A binder for this site on the DUF2249 domain-containing protein from Bdellovibrionales faces a mixed chemical problem. A strand offers backbone groups for hydrogen bonding, while the neighbouring helices and loop set hydrophobic side chains among charged ones. All structures and outcomes here are computed predictions, and real binding may differ.

Target sequence: MKEFVIEAQKIEPMHRHSYIFESFDNLEGGDSLVIVNNHDPLPLLRQFGESRPNQFVDEYLEKGPNVWKLRLTKKKKEGCCGFCE

Starting nanobody: QVQLQESGGGLVQAGGSLRLSCTTSGFTFNFYTISWFRQAPGEEREFVGEIFVVNGLTRYADSVKGRFTISRDNAKNTFYLQMNSLKTEDTAVYYCARKILIREVGAPDDGDPWGQGTQVTVSS

Predicted starting complex, target first:
């Protein structure tokens, strides 16, 4: 499983959401994207929850005041046990 | 080491077209952009457009939208900037750059290299 870092402040503001969402969508299951920002990415997290429900697990790695790190781990589509036994 | 080389610049009349090339080596990740910038004498470097390599998503500055197109050669490490309907305001040195916006943890840091630039001059 791989982990990737995206530094939001290096992306021009008008394009940040598209790059972050495209990066997440291109992860393989079990991979993570760490979003590093200079302020709370809570609005972004809410958008992820609305547009990609049940596709990720979120975890704040750092909560400011100057550096915020939010990890989104992409869920795998496996784990259904049909007829076990 | 990552290296970038621009080519294809030159003199063109207003309304004309020109295609720039950006040849790259040493790709390390699928999660990067190839960006084009330009700089006219005495001005700051201006963003032109870029391509998000993993999925081909492109975006452009408003000043060039509809006239410029970025594409990639599937078999080679070459990116193109197709410039149509050129105006005298497009006169500048054009640079390509690789921007690693998304870095794999533990991978080597190759930096964000720039090319040497190629001159585009649009005459009236």
């Amino acid at each position: 499983m791989k982990e990737f870092v995206i530094e939001a402040q290096k992306i021009e503001p008008m394009h940040r959401h598209s790059y972050i969402f495209e990066s997440f969508d291109n992860l393989e299951g079990g991979d993570s994207l760490v979003i590093v920002n200079n302020h709370d990415p809570l609005p972004l997290l809410r958008q992820f929850g609305e547009s990609r429900p049940n596709q990720f697990v979120d975890e704040y790695l750092e909560k400011g005041p100057n550096v915020w790190k939010l990890r989104l781990t992409k869920k795998k589509k496996e784990g259904c046990c049909g007829f076990c036994e | 080491q990552v290296q970038l080389q621009e080519s294809g610049g030159g003199l063109v009349q207003a309304g004309g077209s020109l295609r720039l090339s950006c040849t790259t080596s040493g790709f390390t990740f699928n999660f990067y952009t190839i960006s084009w910038f330009r700089q006219a004498p005495g001005e700051e470097r201006e963003f032109v457009g870029e391509i998000f390599v993993v999925n081909g998503l492109t975006r452009y500055a408003d000043s060039v939208k509809g006239r410029f197109t970025i594409s990639r050669d599937n078999a080679k490490n070459t990116f193109y900037l197709q410039m149509n309907s050129l105006k005298t305001e497009d006169t500048a040195v054009y640079y390509c750059a690789r921007k690693i916006l998304i870095r794999e943890v533990g991978a080597p840091d190759d930096g964000d290299p720039w090319g040497q630039g190629t001159q585009v001059t649009v005459s009236s």

Residues are numbered sequentially along each chain, not by an antibody scheme. At the start, the binder's CDR3 loop pairs with the target strand at Glu3 and Val5, while CDR1 and CDR2 meet the helical face around target Tyr19 and Asn26. Each step modifies the running best.

## Step 1: V54L

V54L scores above the starting design and becomes the running best. In CDR2, valine touches target Asn26, whereas leucine lies against target Tyr19, Glu22 and Ser23. The longer hydrophobic side chain probably covers this helical surface better.

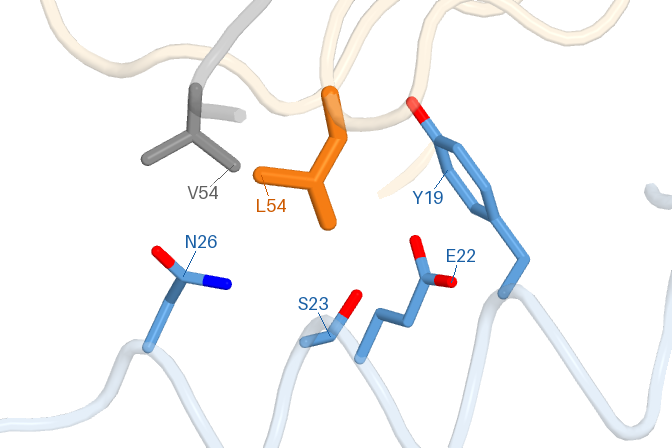
V54L is shown with the old side chain in gray, the new one in orange, and target Tyr19, Glu22, Ser23 and Asn26 in blue. The close-ups each come from a single predicted structure, whose polar contacts are dashed; the description keeps to bonds found in a majority of the models.

## Step 2: I102H

With I102H, the design scores far below the running best. The CDR3 isoleucine rests on target Phe4 and Ile6, and with histidine no reliable complex is predicted. A polar ring likely suits this hydrophobic patch poorly, and isoleucine stays.

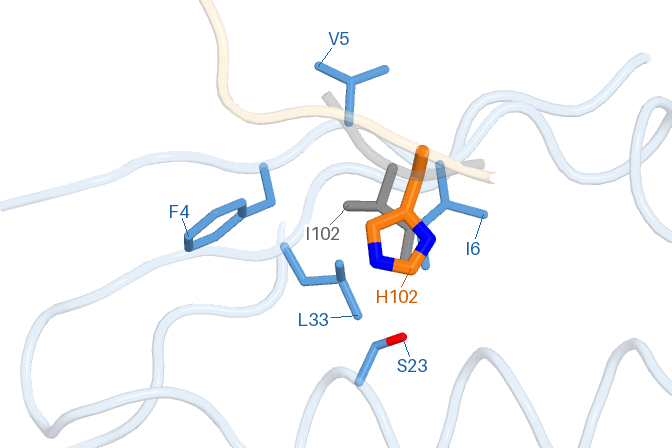
I102H is shown near target Phe4, Val5 and Ile6.

## Step 3: V105K

V105K is inferior by the score and is dropped. The CDR3 valine lies against target Glu3 and pairs with its backbone, but the lysine variant cannot be placed with confidence. Valine's preference for strand conformations may matter more than a possible attraction to the glutamate.

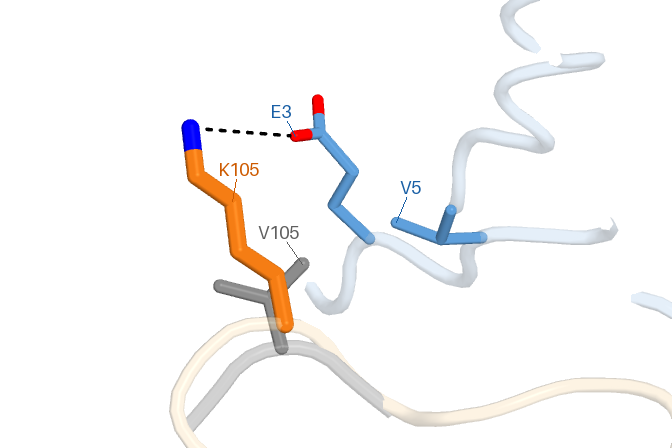
V105K appears beside target Glu3 and Val5.

## Step 4: N30Y/Y32W/V53F/N55Y

N30Y/Y32W/V53F/N55Y scores far below the running best and is discarded. Beforehand, binder Asn30 and Tyr32 only graze target Tyr19, and binder Val53 has no lasting contact. Binder Asn55 touches target Tyr19 and hydrogen-bonds to target Glu22. The variant has no dependable pose, perhaps because of its added bulk, though no single substitution can be blamed.

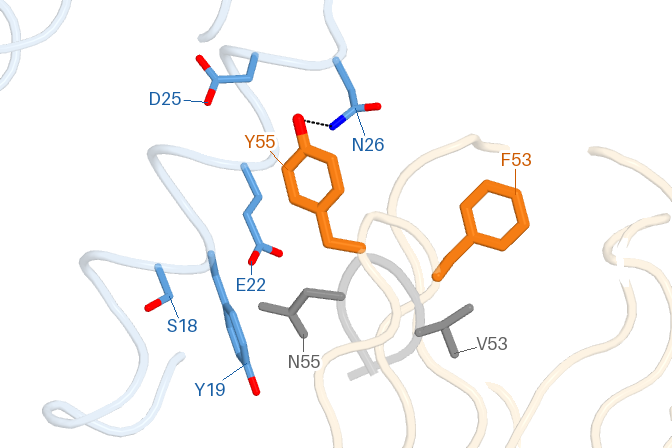
N55Y and V53F are drawn with target Tyr19, Glu22 and Asn26.

## Step 5: F52A

F52A scores about level with the running best, which is retained. Alanine touches target Tyr19 as the CDR2 phenylalanine does, although binder Asn55 loses its hydrogen bond to target Glu22. The phenyl ring apparently contributes little.

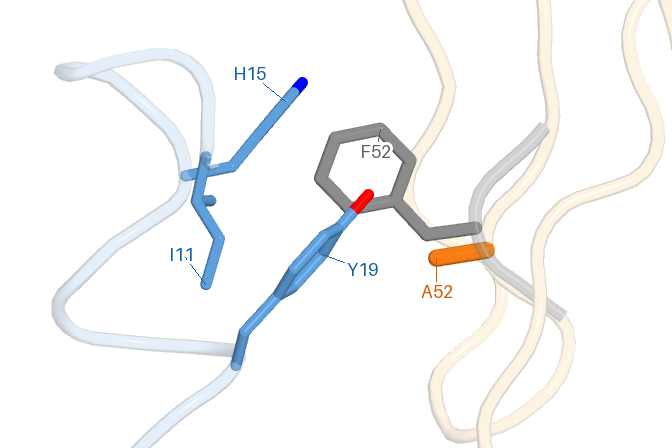
F52A is shown with target Ile11, His15 and Tyr19.

## Step 6: F29L

F29L leaves the score essentially unchanged and is not kept. This CDR1 position loses its contact with target Phe4, and binder Asn55 loses its hydrogen bond to target Glu22. Gains elsewhere, including a hydrogen bond from binder Glu50 to target Tyr19, may compensate.

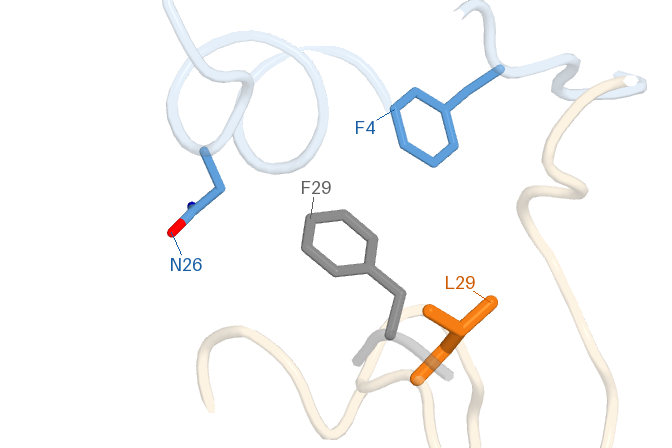
F29L appears with target Phe4 and Asn26.

## Step 7: F52Y

F52Y is superior by the score and is carried forward. Phenylalanine touches only target Tyr19, while tyrosine also reaches target Ile11 and His15 and hydrogen-bonds to the backbone of target Glu12. The backbone of binder Thr58 gains a hydrogen bond to target His15. The hydroxyl plausibly anchors the ring in a more useful position.

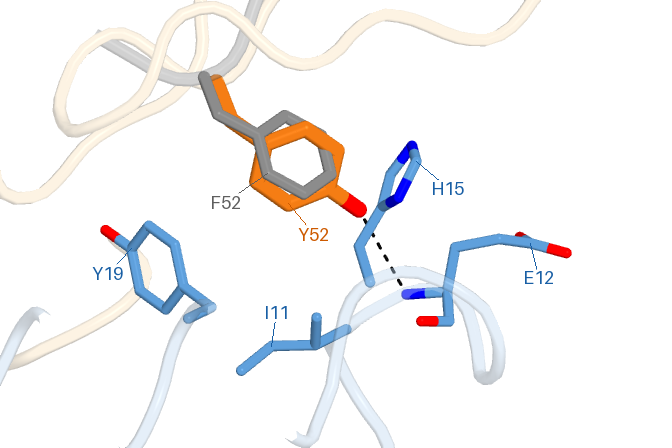
F52Y is drawn among target Ile11, Glu12, His15 and Tyr19.

## Step 8: L54R

L54R scores below the running best, so leucine stays. Arginine keeps contact with target Tyr19 and forms a salt bridge with target Glu22, but gives up leucine's packing against that glutamate and target Ser23. Binder Thr58 also loses its hydrogen bond. Charged groups are costly to strip of water, and this pair may not repay the losses.

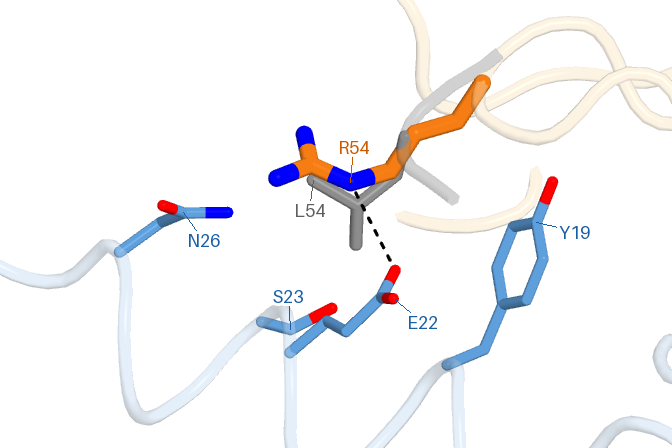
L54R is shown with target Tyr19, Glu22 and Ser23.

## Step 9: E104Y

By the score, E104Y is inferior, and it is set aside. Glutamate and tyrosine at this CDR3 position both lie against target Lys2 and Phe4, so the contacts do not explain the decline.

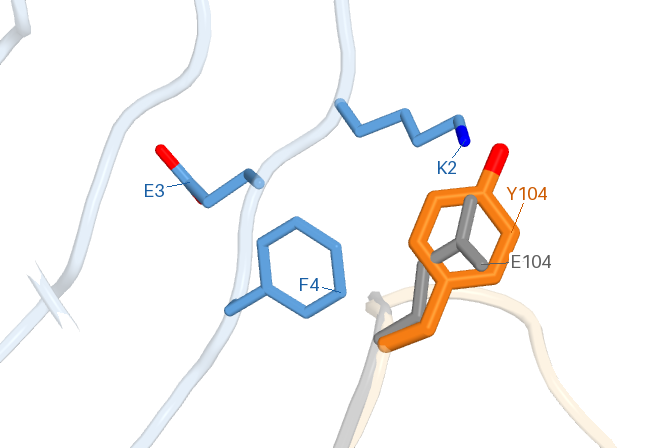
E104Y appears beside target Lys2, Glu3 and Phe4.

## Step 10: Y52E/T58E/R103T/E104F

Y52E/T58E/R103T/E104F scores far below the running best and is rejected. The original residues span the site, from binder Tyr52 and Thr58 at target His15 to binder Arg103 and Glu104 along the target strand. No convincing complex remains. Losing the tyrosine is a plausible cause, but its effect is not isolated.

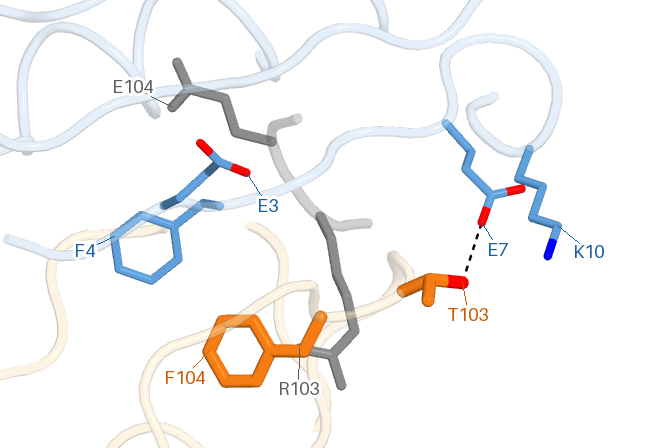
R103T and E104F are shown with target Glu3, Phe4, Glu7 and Lys10, with the old binder laid onto the new pose.

## Step 11: R59D/I100V/L101I/E104L

R59D/I100V/L101I/E104L scores above the running best and replaces it. In CDR2, Asp59 trades arginine's salt bridge with target Glu12 for a hydrogen bond to target His15. In CDR3, Leu101 touches only target Tyr19, whereas Ile101 adds target Ile6, Lys10 and Ile11 and pairs with the backbone of target Glu7. Binder Lys99 and Val100 gain hydrogen bonds to target Lys10, and binder Leu104 keeps the contacts with target Lys2 and Phe4.

CDR3 seems to sit more closely, perhaps outweighing the new proximity of two negative charges, binder Glu50 and target Glu12. The credit belongs to the substitutions as a group.

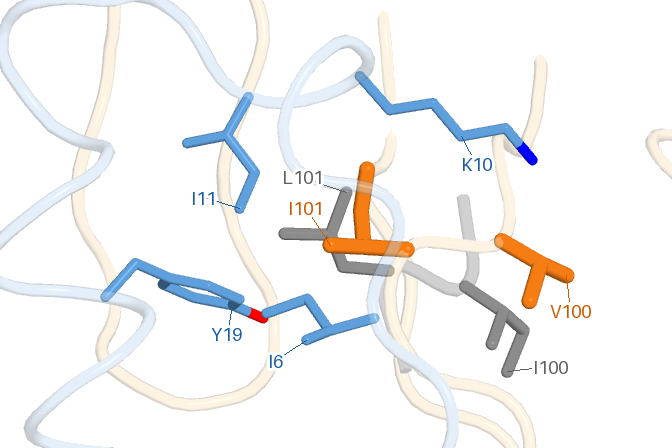
L101I and I100V are drawn with target Ile6, Lys10, Ile11 and Tyr19.

## Step 12: Y52M

Y52M is far inferior by the score, and tyrosine stays. Methionine touches target Tyr19 but loses target Ile11, His15 and the hydrogen bond to Glu12. Binder Val100 and Ile101 also lose their backbone hydrogen bonds to the target, suggesting that the tyrosine helps seat CDR3.

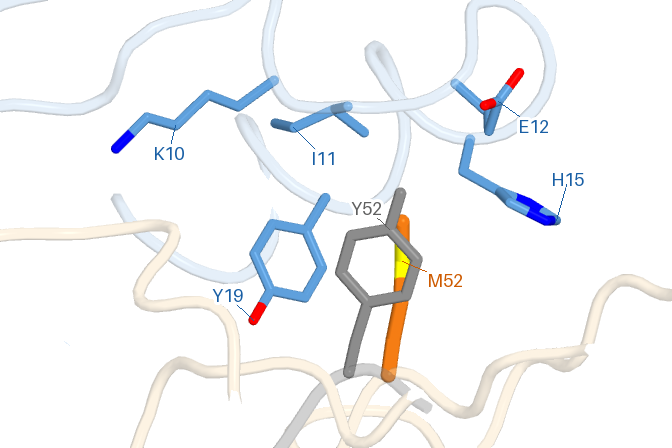
Y52M appears with target Ile11, Glu12, His15 and Tyr19.

## Step 13: Y52H/V100I/I101L/L104Y

Y52H/V100I/I101L/L104Y scores far below the running best and is not adopted. It alters binder Tyr52, Val100 and Ile101, which together hold the target from Lys10 to Glu12, and binder Leu104, which covers target Lys2 and Phe4. The predicted placement becomes unreliable, and the individual effects cannot be separated.

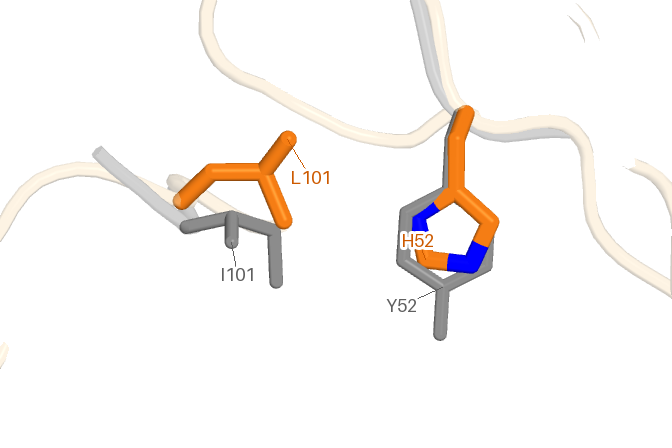
I101L and Y52H are shown with the old binder laid onto the new pose and no target residue close enough to draw.

## Step 14: Y52W

With Y52W, the design scores below the running best, which stands. Of tyrosine's target partners, tryptophan keeps only Tyr19, and binder Leu54 and Asn55 lose contact with that residue. An aromatic ring alone seems insufficient without tyrosine's shape and hydroxyl.

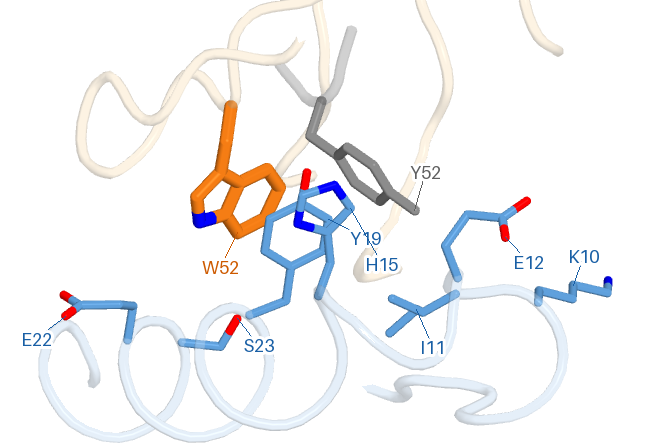
Y52W is drawn with target Ile11, Glu12, His15 and Tyr19.

## Step 15: R103S

R103S scores on a par with the running best, and arginine is retained. Serine loses the packing against target Val5 but preserves the backbone hydrogen bond to it. This CDR3 position appears to work mainly through its backbone.

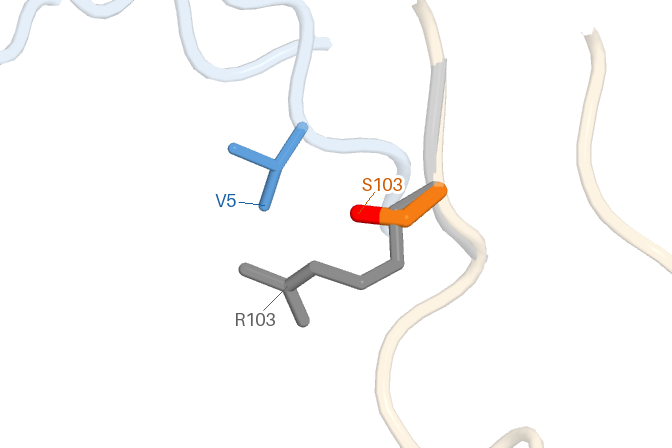
R103S appears beside target Val5.

## Step 16: I101W

I101W is far inferior by the score and is discarded. Tryptophan keeps isoleucine's target partners, including the backbone bond to Glu7. However, binder Tyr52 loses target Ile11, His15 and the hydrogen bond to Glu12. The large ring probably crowds the tyrosine out of place.

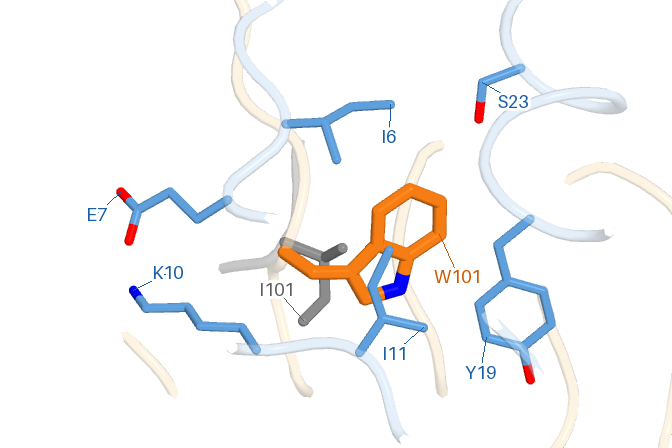
I101W is shown among target Ile6, Glu7, Lys10, Ile11 and Tyr19.

## Step 17: L54M

L54M scores above the running best and is carried forward. Leucine by now touches target Tyr19 and Ser23, and methionine adds target Glu22, although binder Ile101 loses target Ile6. A flexible, uncharged chain may follow the helical surface more closely.

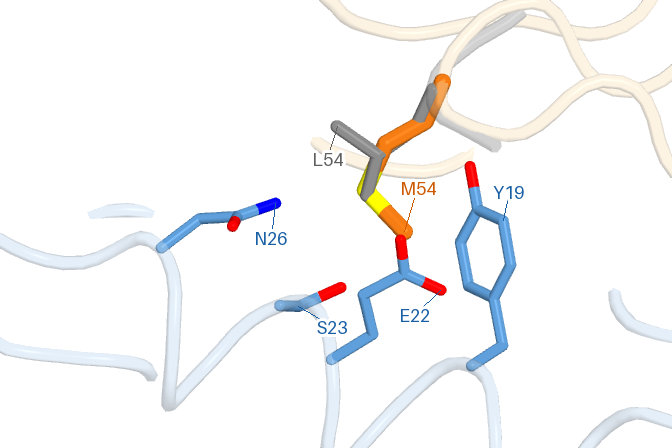
L54M is drawn with target Tyr19, Glu22 and Ser23.

## Step 18: E50D/K99E/I101Y/R103N

E50D/K99E/I101Y/R103N scores far below the running best and is dropped. Beforehand, binder Glu50 sits near target Glu12, while binder Lys99, Ile101 and Arg103 hydrogen-bond to the target backbone at Lys10, Glu7 and Val5. Afterwards no trustworthy pose emerges. The charge reversal at 99 or the bulk at 101 could be responsible, but neither substitution is tested alone.

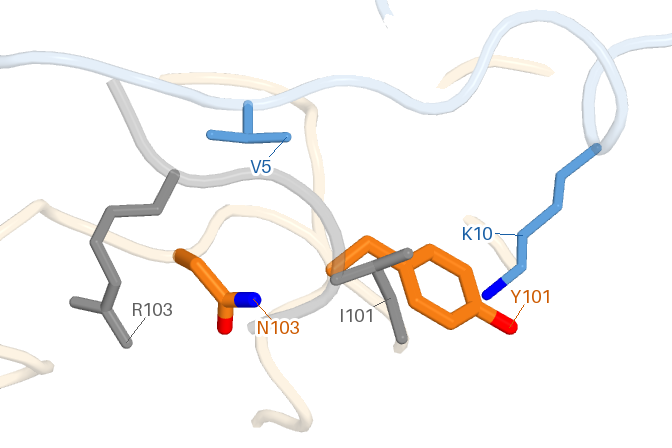
I101Y and R103N appear with target Val5 and Lys10, with the old binder laid onto the new pose.

## The design and the site

The overall best is the design from step 17, which carries F52Y/V54M/R59D/I100V/L101I/E104L. It scores far above the start, and its interface is predicted with confidence.

Final sequence: QVQLQESGGGLVQAGGSLRLSCTTSGFTFNFYTISWFRQAPGEEREFVGEIYVMNGLTDYADSVKGRFTISRDNAKNTFYLQMNSLKTEDTAVYYCARKVIIRLVGAPDDGDPWGQGTQVTVSS

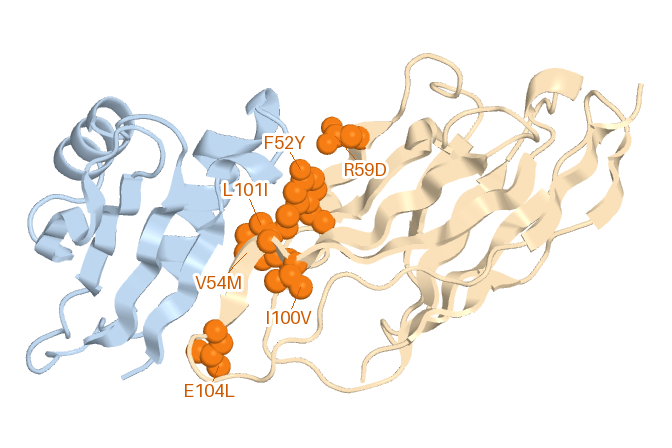
The final complex shows the target in pale blue, the binder in pale orange, and side chains that differ from the start as orange spheres.

The predictions favor a CDR3 whose backbone pairs with target Glu3, Val5 and Glu7. Branched hydrophobic residues suit it, namely binder Ile101, Ile102 and Val105, while position 103 accepts arginine or serine. In CDR2, they favor tyrosine at 52, linking target Tyr19 and the Glu12 backbone, and methionine or, less strongly, leucine at 54. Binder Asp59, Val100, Ile101 and Leu104 are supported as an improvement only as a set.

The predictions argue against histidine at binder position 102, positive charge at 54 or 105, tryptophan at 101, tyrosine at 104, and replacing Tyr52. Overall, they favor backbone hydrogen bonds supported by snug hydrophobic packing, with no side chain so large that it displaces a neighbour.